# Mutating a minibinder against a mosquito lipid-recognition protein

The surface covered by this binder is a patch of loops and strands on an MD-2-related lipid-recognition domain-containing protein from mosquitoes (Culicidae). A 64-residue minibinder lies across it with two helices. All structures and changes in binding described here are computed; none has been measured.

Target sequence: MAILKLSSVFSVLLLATSTVMGAGVATHPCSGGRPIPTEVRVEGCTVPPCDLVRGSDAIMDMDFTAPFAASNLRTEVVATALGVTAPFELPADRAAACNWLLNAQCPISANEDITYRLSMPVLLIYPRVSLTVEINLVDDAGQSLACFMLDARVVSGRVA

Starting binder sequence: MTEEEIYKEVLEKGKKYAKLVIKFVEKALKKGDDEAKEDAKWFKENFKTVIKQYMDFVYKSLLN

The patch includes a largely nonpolar loop from L123 to V129, the basic R54 and R128, the acidic E89 beside P91, and a stretch from A81 to P87. Each mutant is built on, and compared with, the running best, initially the starting binder. Mutations always refer to the binder.

## 1. E35G and D39E

Both positions lie in helix 2. E35 pairs with target R128, while D39 forms salt bridges with target R54, R128 and R158, lies against P127 and hydrogen bonds to the R128 backbone. Predicted binding goes down.

E39 retains the aspartate's contacts, but G35 makes no lasting contact, and binder E38 also loses its bridge to R128. Weaker charge pairing is a likely cause, and glycine may also loosen the helix.

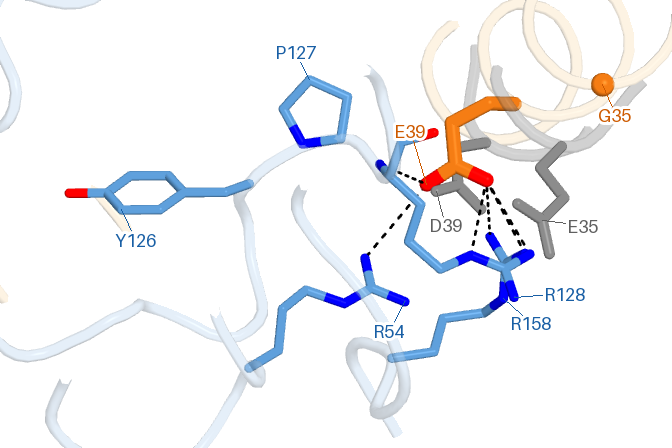
D39E and E35G near target R54, P127, R128 and R158, with old side chains gray, new ones orange and target residues blue. The close-ups each come from a single predicted structure, whose polar contacts are dashed; the text goes by what most predictions agree on, which may be fewer bonds.

## 2. D39N and F57W

D39 faces the target's arginines, and F57, late in helix 2, rests against target E89, P91 and L123. The variant shows much poorer predicted binding.

W57 keeps the same partners. Neutral N39 preserves only the hydrogen bond to the R128 backbone, and binder E35 disengages as well. The missing charge is the evident suspect, although the larger ring may contribute.

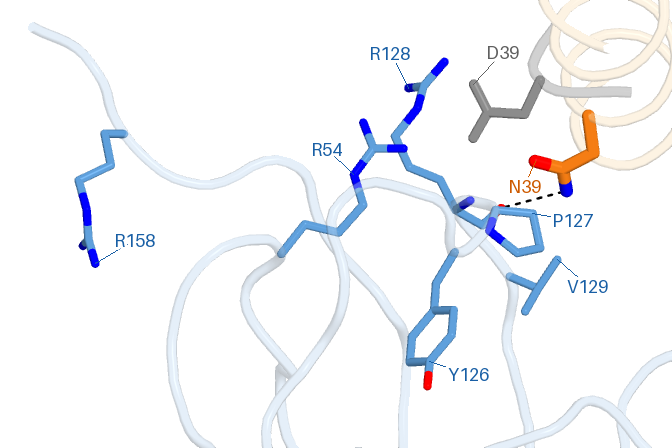
D39N beside target R54, P127, R128 and R158.

## 3. K13N and N64K

K13 in helix 1 forms a salt bridge with target E89, and the terminal N64 touches target D93. In simulations of the complex, this mutant is predicted to bind far less favorably than the running best.

No reliable placement emerges, so its contacts cannot be read. Removing the positive partner of E89 is one plausible explanation.

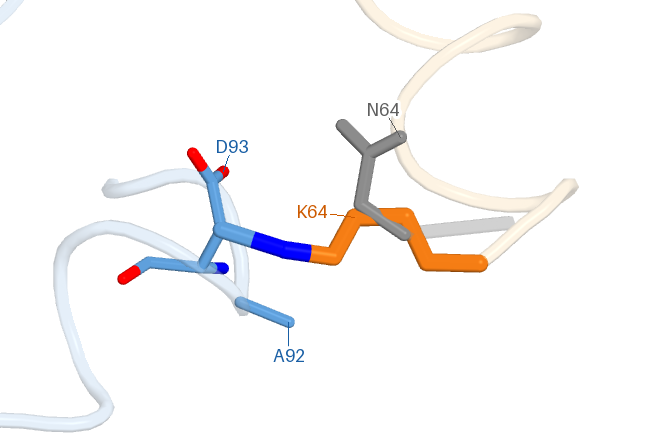
N64K near target A92 and D93.

## 4. F57H and N64K

F57 covers target E89, P91 and L123, and N64 meets target D93. With both replaced, predicted binding suffers greatly.

H57 hydrogen bonds to the E89 backbone and still reaches L123 but leaves P91, while K64 only grazes A92 and D93. A polar ring probably suits this nonpolar spot less well, though N64K may share responsibility.

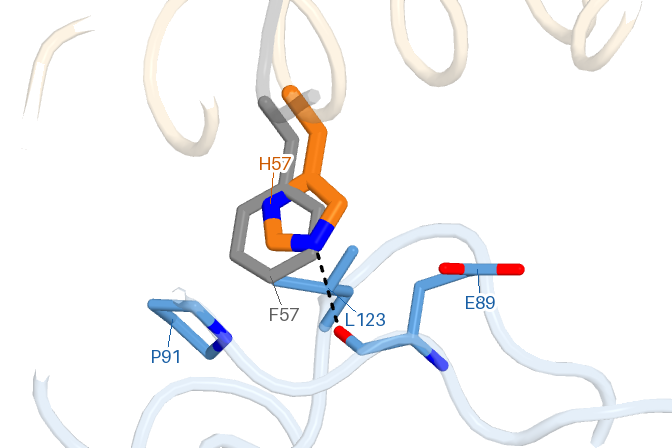
F57H with target E89, P91 and L123.

## 5. Y17E and F57L

Y17 in helix 1 leans on target I125, and F57 spans target E89, P91 and L123. Predicted binding falls sharply.

The model cannot place this mutant with confidence. Two aromatic rings go at once, and a negative charge beside the nonpolar I125 may compound the loss.

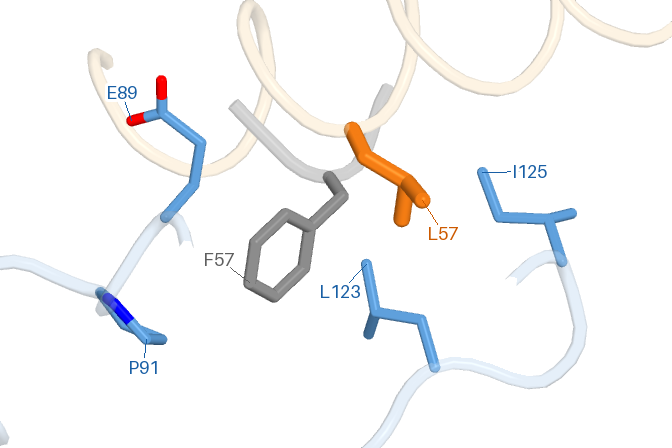
F57L near target E89, P91, L123 and I125.

## 6. V10T and Y17F

V10 in helix 1 has no persistent contact with the target, whereas Y17 meets target I125. The variant shows better predicted binding and becomes the running best.

T10 stays clear of the target, and F17 keeps I125. Binder Y54 gives up I125 and gains a hydrogen bond to target E89, and N64 releases D93. Dropping a hydroxyl beside a nonpolar residue may help, but the two mutations are not separated.

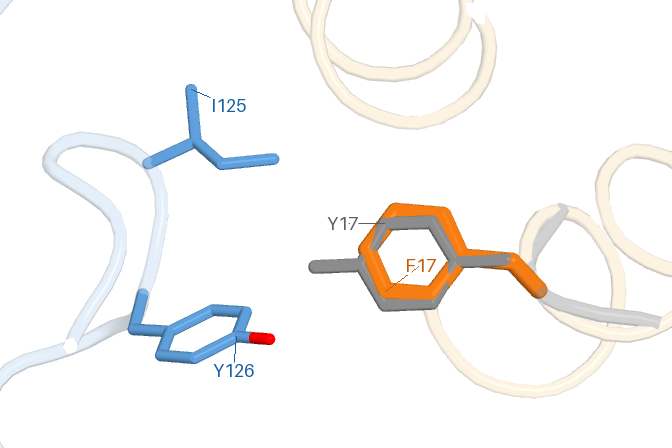
Y17F beside target I125 and Y126.

## 7. F17M and Q53N

F17 in helix 1 and Q53 in helix 2 both touch target I125. The mutant is computed to bind much less favorably than the running best.

Neither M17 nor N53 holds a stable contact. Flexible methionine and shorter asparagine apparently leave I125 less well covered.

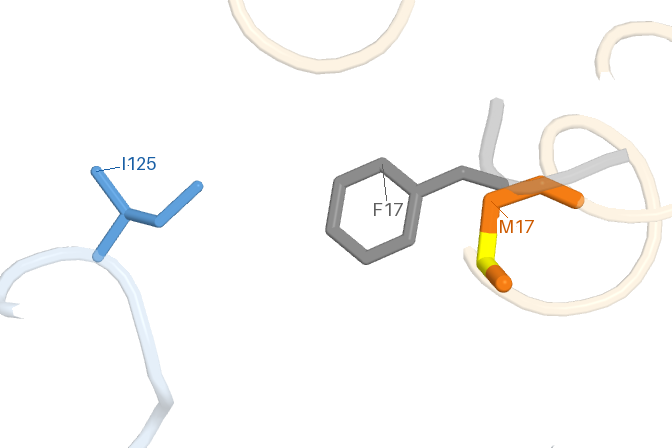
F17M next to target I125.

## 8. Q53E and V58I

In helix 2, Q53 lies against target I125 and V58 against target E89. Predicted binding improves, and both mutations join T10 and F17 in the running best.

The new residues keep the same partners, while binder Y54 loses its hydrogen bond to E89. Glutamate preserves glutamine's reach and isoleucine adds a little bulk, but the contacts do not explain the gain.

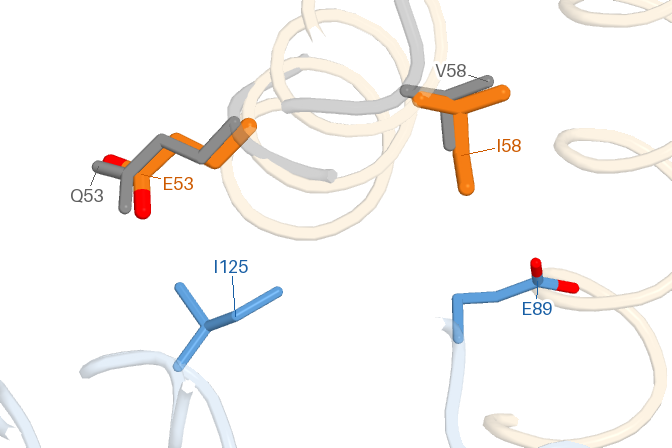
Q53E and V58I with target I125 and E89.

## 9. E35R and F57R

E35 is paired with target R128, and F57 sits over target E89, P91 and L123. Predicted binding drops steeply.

R35 hydrogen bonds to the backbone of target V154 but brings its positive charge close to R128. R57 keeps only L123, and binder D39 loses its bridge to R54. Repulsion and lost nonpolar contact probably both matter.

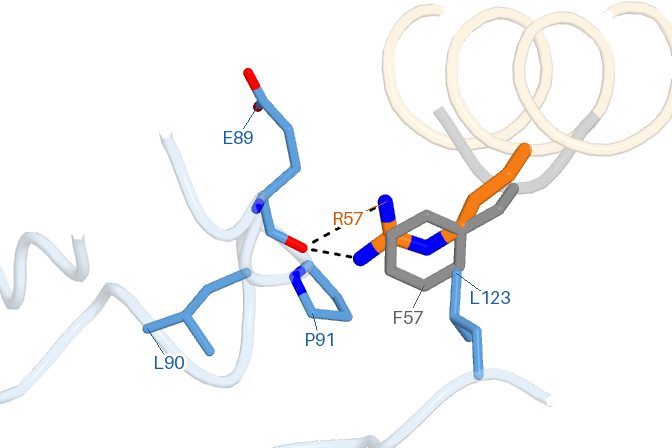
F57R among target E89, L90, P91 and L123.

## 10. A28I and Y54R

A28 in helix 1 only brushes target L82, and Y54 in helix 2 rests on target E89. The variant shows far poorer predicted binding.

Locally both look attractive: I28 reaches L82, P127 and V129, and R54 of the binder forms a salt bridge with E89. However, binder F17 and E53 both lose I125, and F57 loses E89. The new contacts seem to come at the expense of the existing fit.

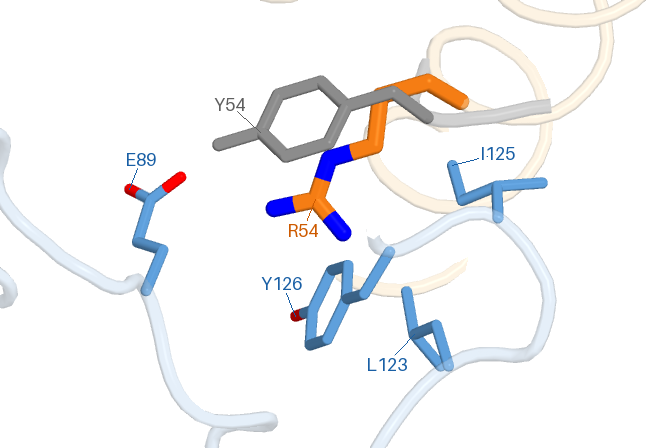
Y54R near target E89, L123, I125 and Y126.

## 11. E53Y and Y54N

These binder neighbors touch target I125 and E89, respectively. In simulations, the mutant is predicted to bind far less favorably than the running best.

Y53 reaches L123 as well as I125, but N54 leaves E89 and hardly meets I125, which binder F17 also loses. As with Y54R, F17 disengages when the tyrosine goes, suggesting that this ring helps organize the surrounding interface.

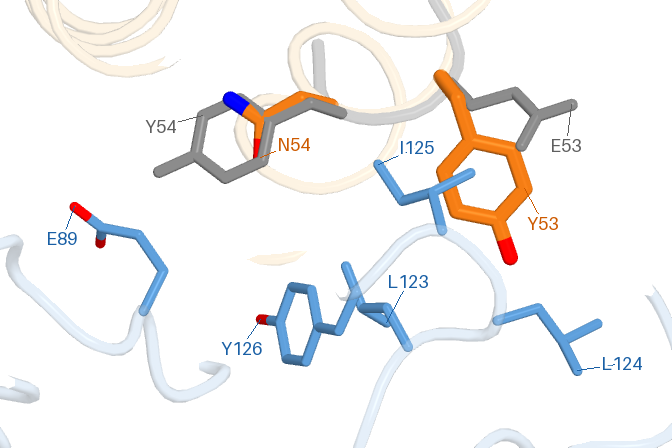
E53Y and Y54N with target E89, L123, I125 and Y126.

## 12. F17R and F24R

In helix 1, F17 touches target I125, and F24 nestles among target L82, P127 and V129. Predicted binding is essentially unaffected, and the running best is retained.

The binder settles into a different position. R17 keeps I125 and pairs with E89, while R24 touches P127 and hydrogen bonds to the I125 backbone. Binder K13 loses its bridge, and L20 and K23 leave the target, but V21, W42 and V50 engage. Gains and losses apparently balance.

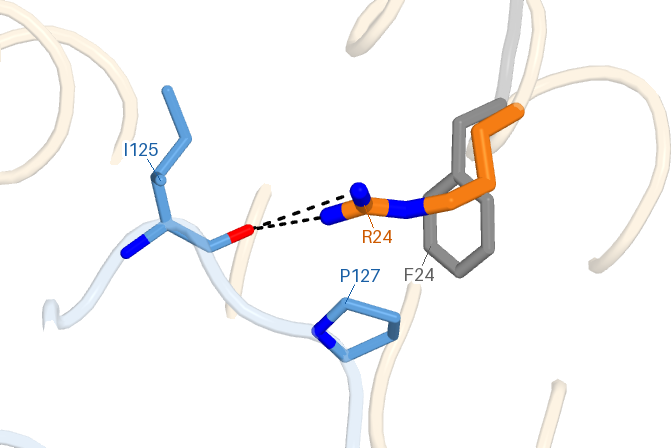
F24R near target I125 and P127, with the old binder laid onto the new pose.

## 13. F24V and F43L

F24 contacts target L82, P127 and V129, while F43 in helix 2 covers target I125 and P127. Predicted binding goes down.

V24 trades L82 for A81 and V84, and L43 merely skims L124. Binder D39 loses P127 and its salt bridge to R128. Shrinking both residues may reseat the helices and disturb that charge pair.

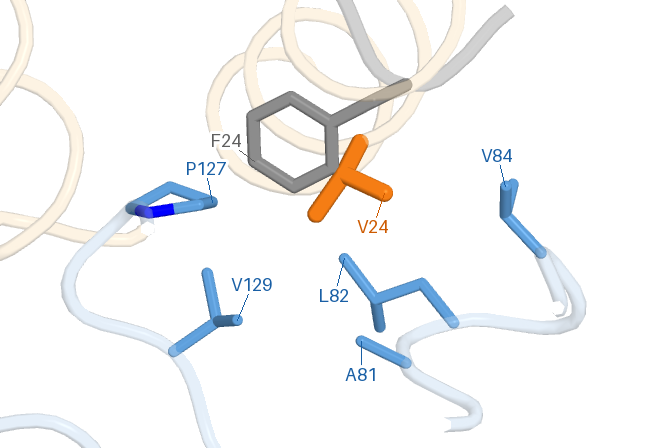
F24V among target A81, L82, V84, P127 and V129.

## 14. V50T and N64L

V50 in helix 2 makes glancing contact with target I125, as N64 does with target A92 and D93. The variant shows poorer predicted binding.

T50 now lies against I125, and L64 against D93. Both may be chemical mismatches, placing a hydroxyl by a hydrocarbon and a hydrocarbon by a carboxylate.

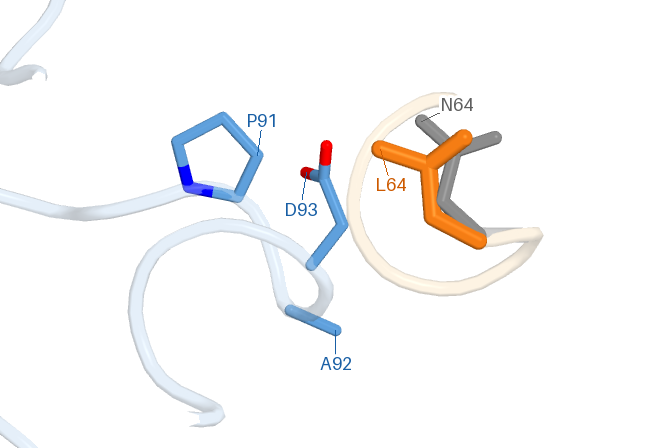
N64L near target P91, A92 and D93.

## 15. L20N and F43I

L20 in helix 1 touches target A86, and F43 covers target I125 and P127. In simulations, this mutant is predicted to bind more favorably than the running best, and both mutations are carried forward.

N20 keeps A86, I43 keeps P127, and binder V50 closes onto I125. Unlike in the mutant with L43, D39 holds its contacts. Isoleucine may allow a closer fit, but neither mutation can be credited alone.

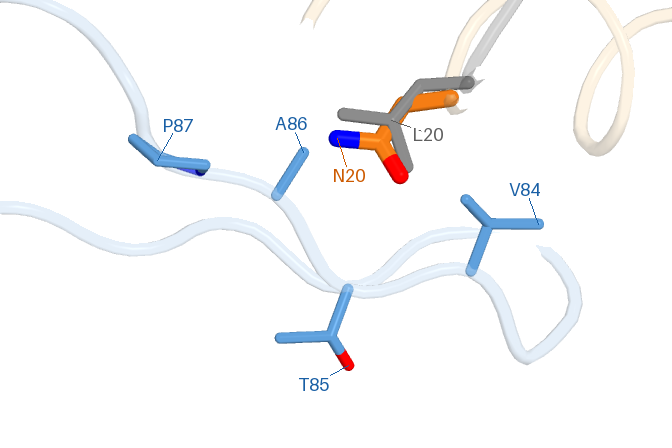
L20N beside target V84, T85, A86 and P87.

## 16. A40V and E53R

In helix 2, A40 makes no sustained target contact and E53 lies against target I125. Predicted binding suffers badly.

V40 remains away from the target and R53 keeps I125. Binder Y54 loses E89, while F24 gains A81 and F57 gains P121. These changes do not account for so large a drop; charge reversal or crowding within the binder might.

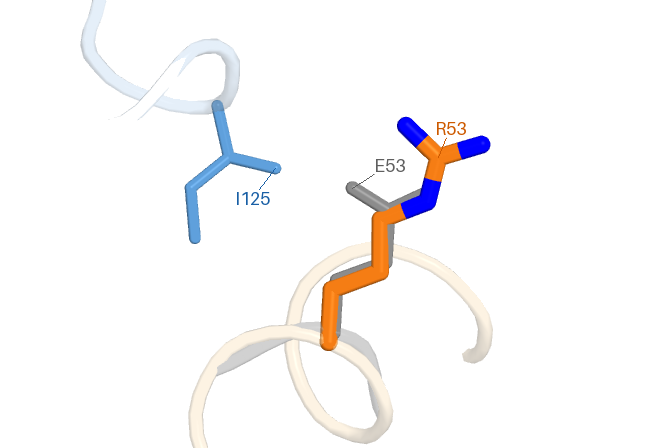
E53R next to target I125.

## 17. A36K and N64L

A36 in helix 2 sits at the fringe of target R128 and V129, while N64 now has no regular partner. Predicted binding falls a long way.

No dependable arrangement is found for the complex. N64L also appears in the milder loss of mutant 14, so suspicion falls on K36, a long cation introduced beside R128.

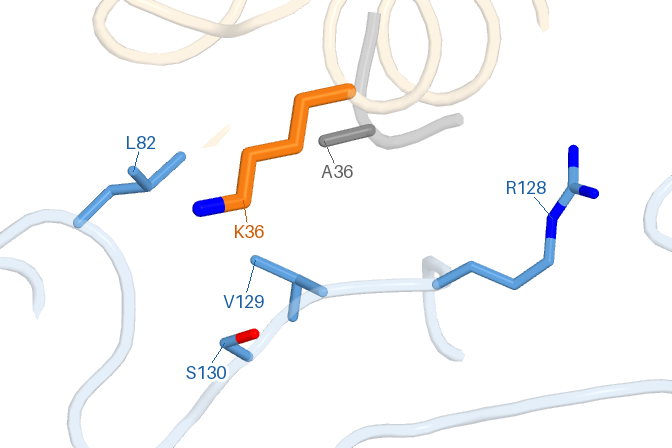
A36K near target L82, R128 and V129, with the variant laid onto the earlier design's pose.

## 18. E35F and F57L

E35 now forms salt bridges with target R128 and R153, and F57 still spans target E89, P91 and L123. The variant shows much poorer predicted binding.

F35 touches R128 but cannot pair with its charge, and L57 retains only P91. A new contact between binder W42 and target I125 evidently fails to compensate.

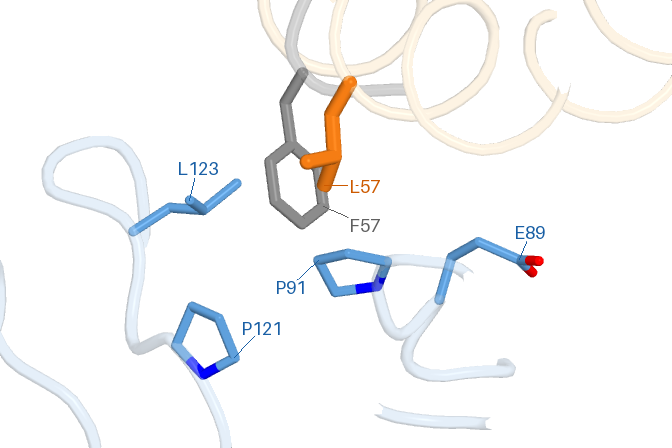
F57L with target E89, P91, P121 and L123.

## 19. F24H and S61L

F24 sits among target L82, P127 and V129, and S61, late in helix 2, touches target P91. The mutant is computed to bind far less favorably than the running best.

Its position on the target is too uncertain to interpret. Histidine may suit the nonpolar patch poorly, or leucine may crowd P91. Since the mutant with R24 holds its predicted binding, polarity alone is an incomplete explanation.

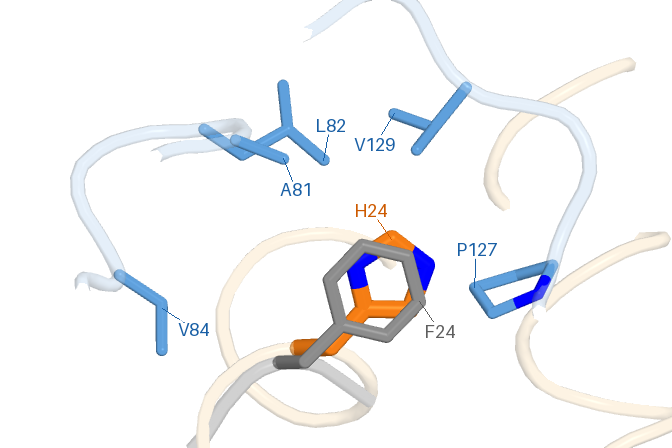
F24H near target L82, V84, P127 and V129, with the variant laid onto the earlier design's pose.

## The final design and what the target favors

The best design overall is mutant 15, carrying V10T, Y17F, L20N, F43I, Q53E and V58I. Its interface is modelled with confidence, and it is predicted to bind far better than the starting binder.

Final binder sequence: MTEEEIYKETLEKGKKFAKNVIKFVEKALKKGDDEAKEDAKWIKENFKTVIKEYMDFIYKSLLN

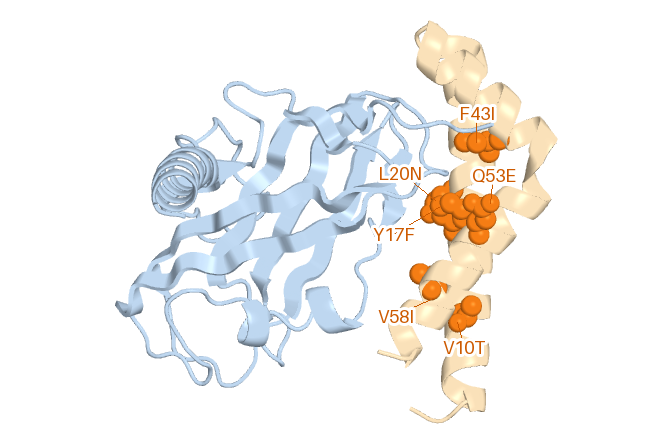
The final complex, with the target pale blue, the binder pale orange and side chains that differ from the start as orange spheres.

Because mutations come in pairs, preferences at single positions are inferences. The predictions favor acidic binder residues facing the target's arginines: E35, E38 and D39 around R128, with D39 also reaching R54. At the target's acidic E89, they favor keeping binder K13 and the aromatic Y54 and F57. Every mutant replacing either ring fares much worse, even when it gains a salt bridge or hydrogen bond.

Between these regions, the target's nonpolar loop is best served by close-fitting side chains: binder F17, V50 and the stem of E53 around I125, I43 on P127, and F24 against L82, P127 and V129. Arginines at 17 and 24 are tolerated together, in a different binding position. Binder N20, I58 and S61 complete the edges.

The predictions argue against removing the negative charge at 35 or 39, adding positive charge near target R128, and making mutations that uncover target I125. New contacts alone are a poor guide: the favored mutants largely preserve the charge pairs while adjusting the side chains around them.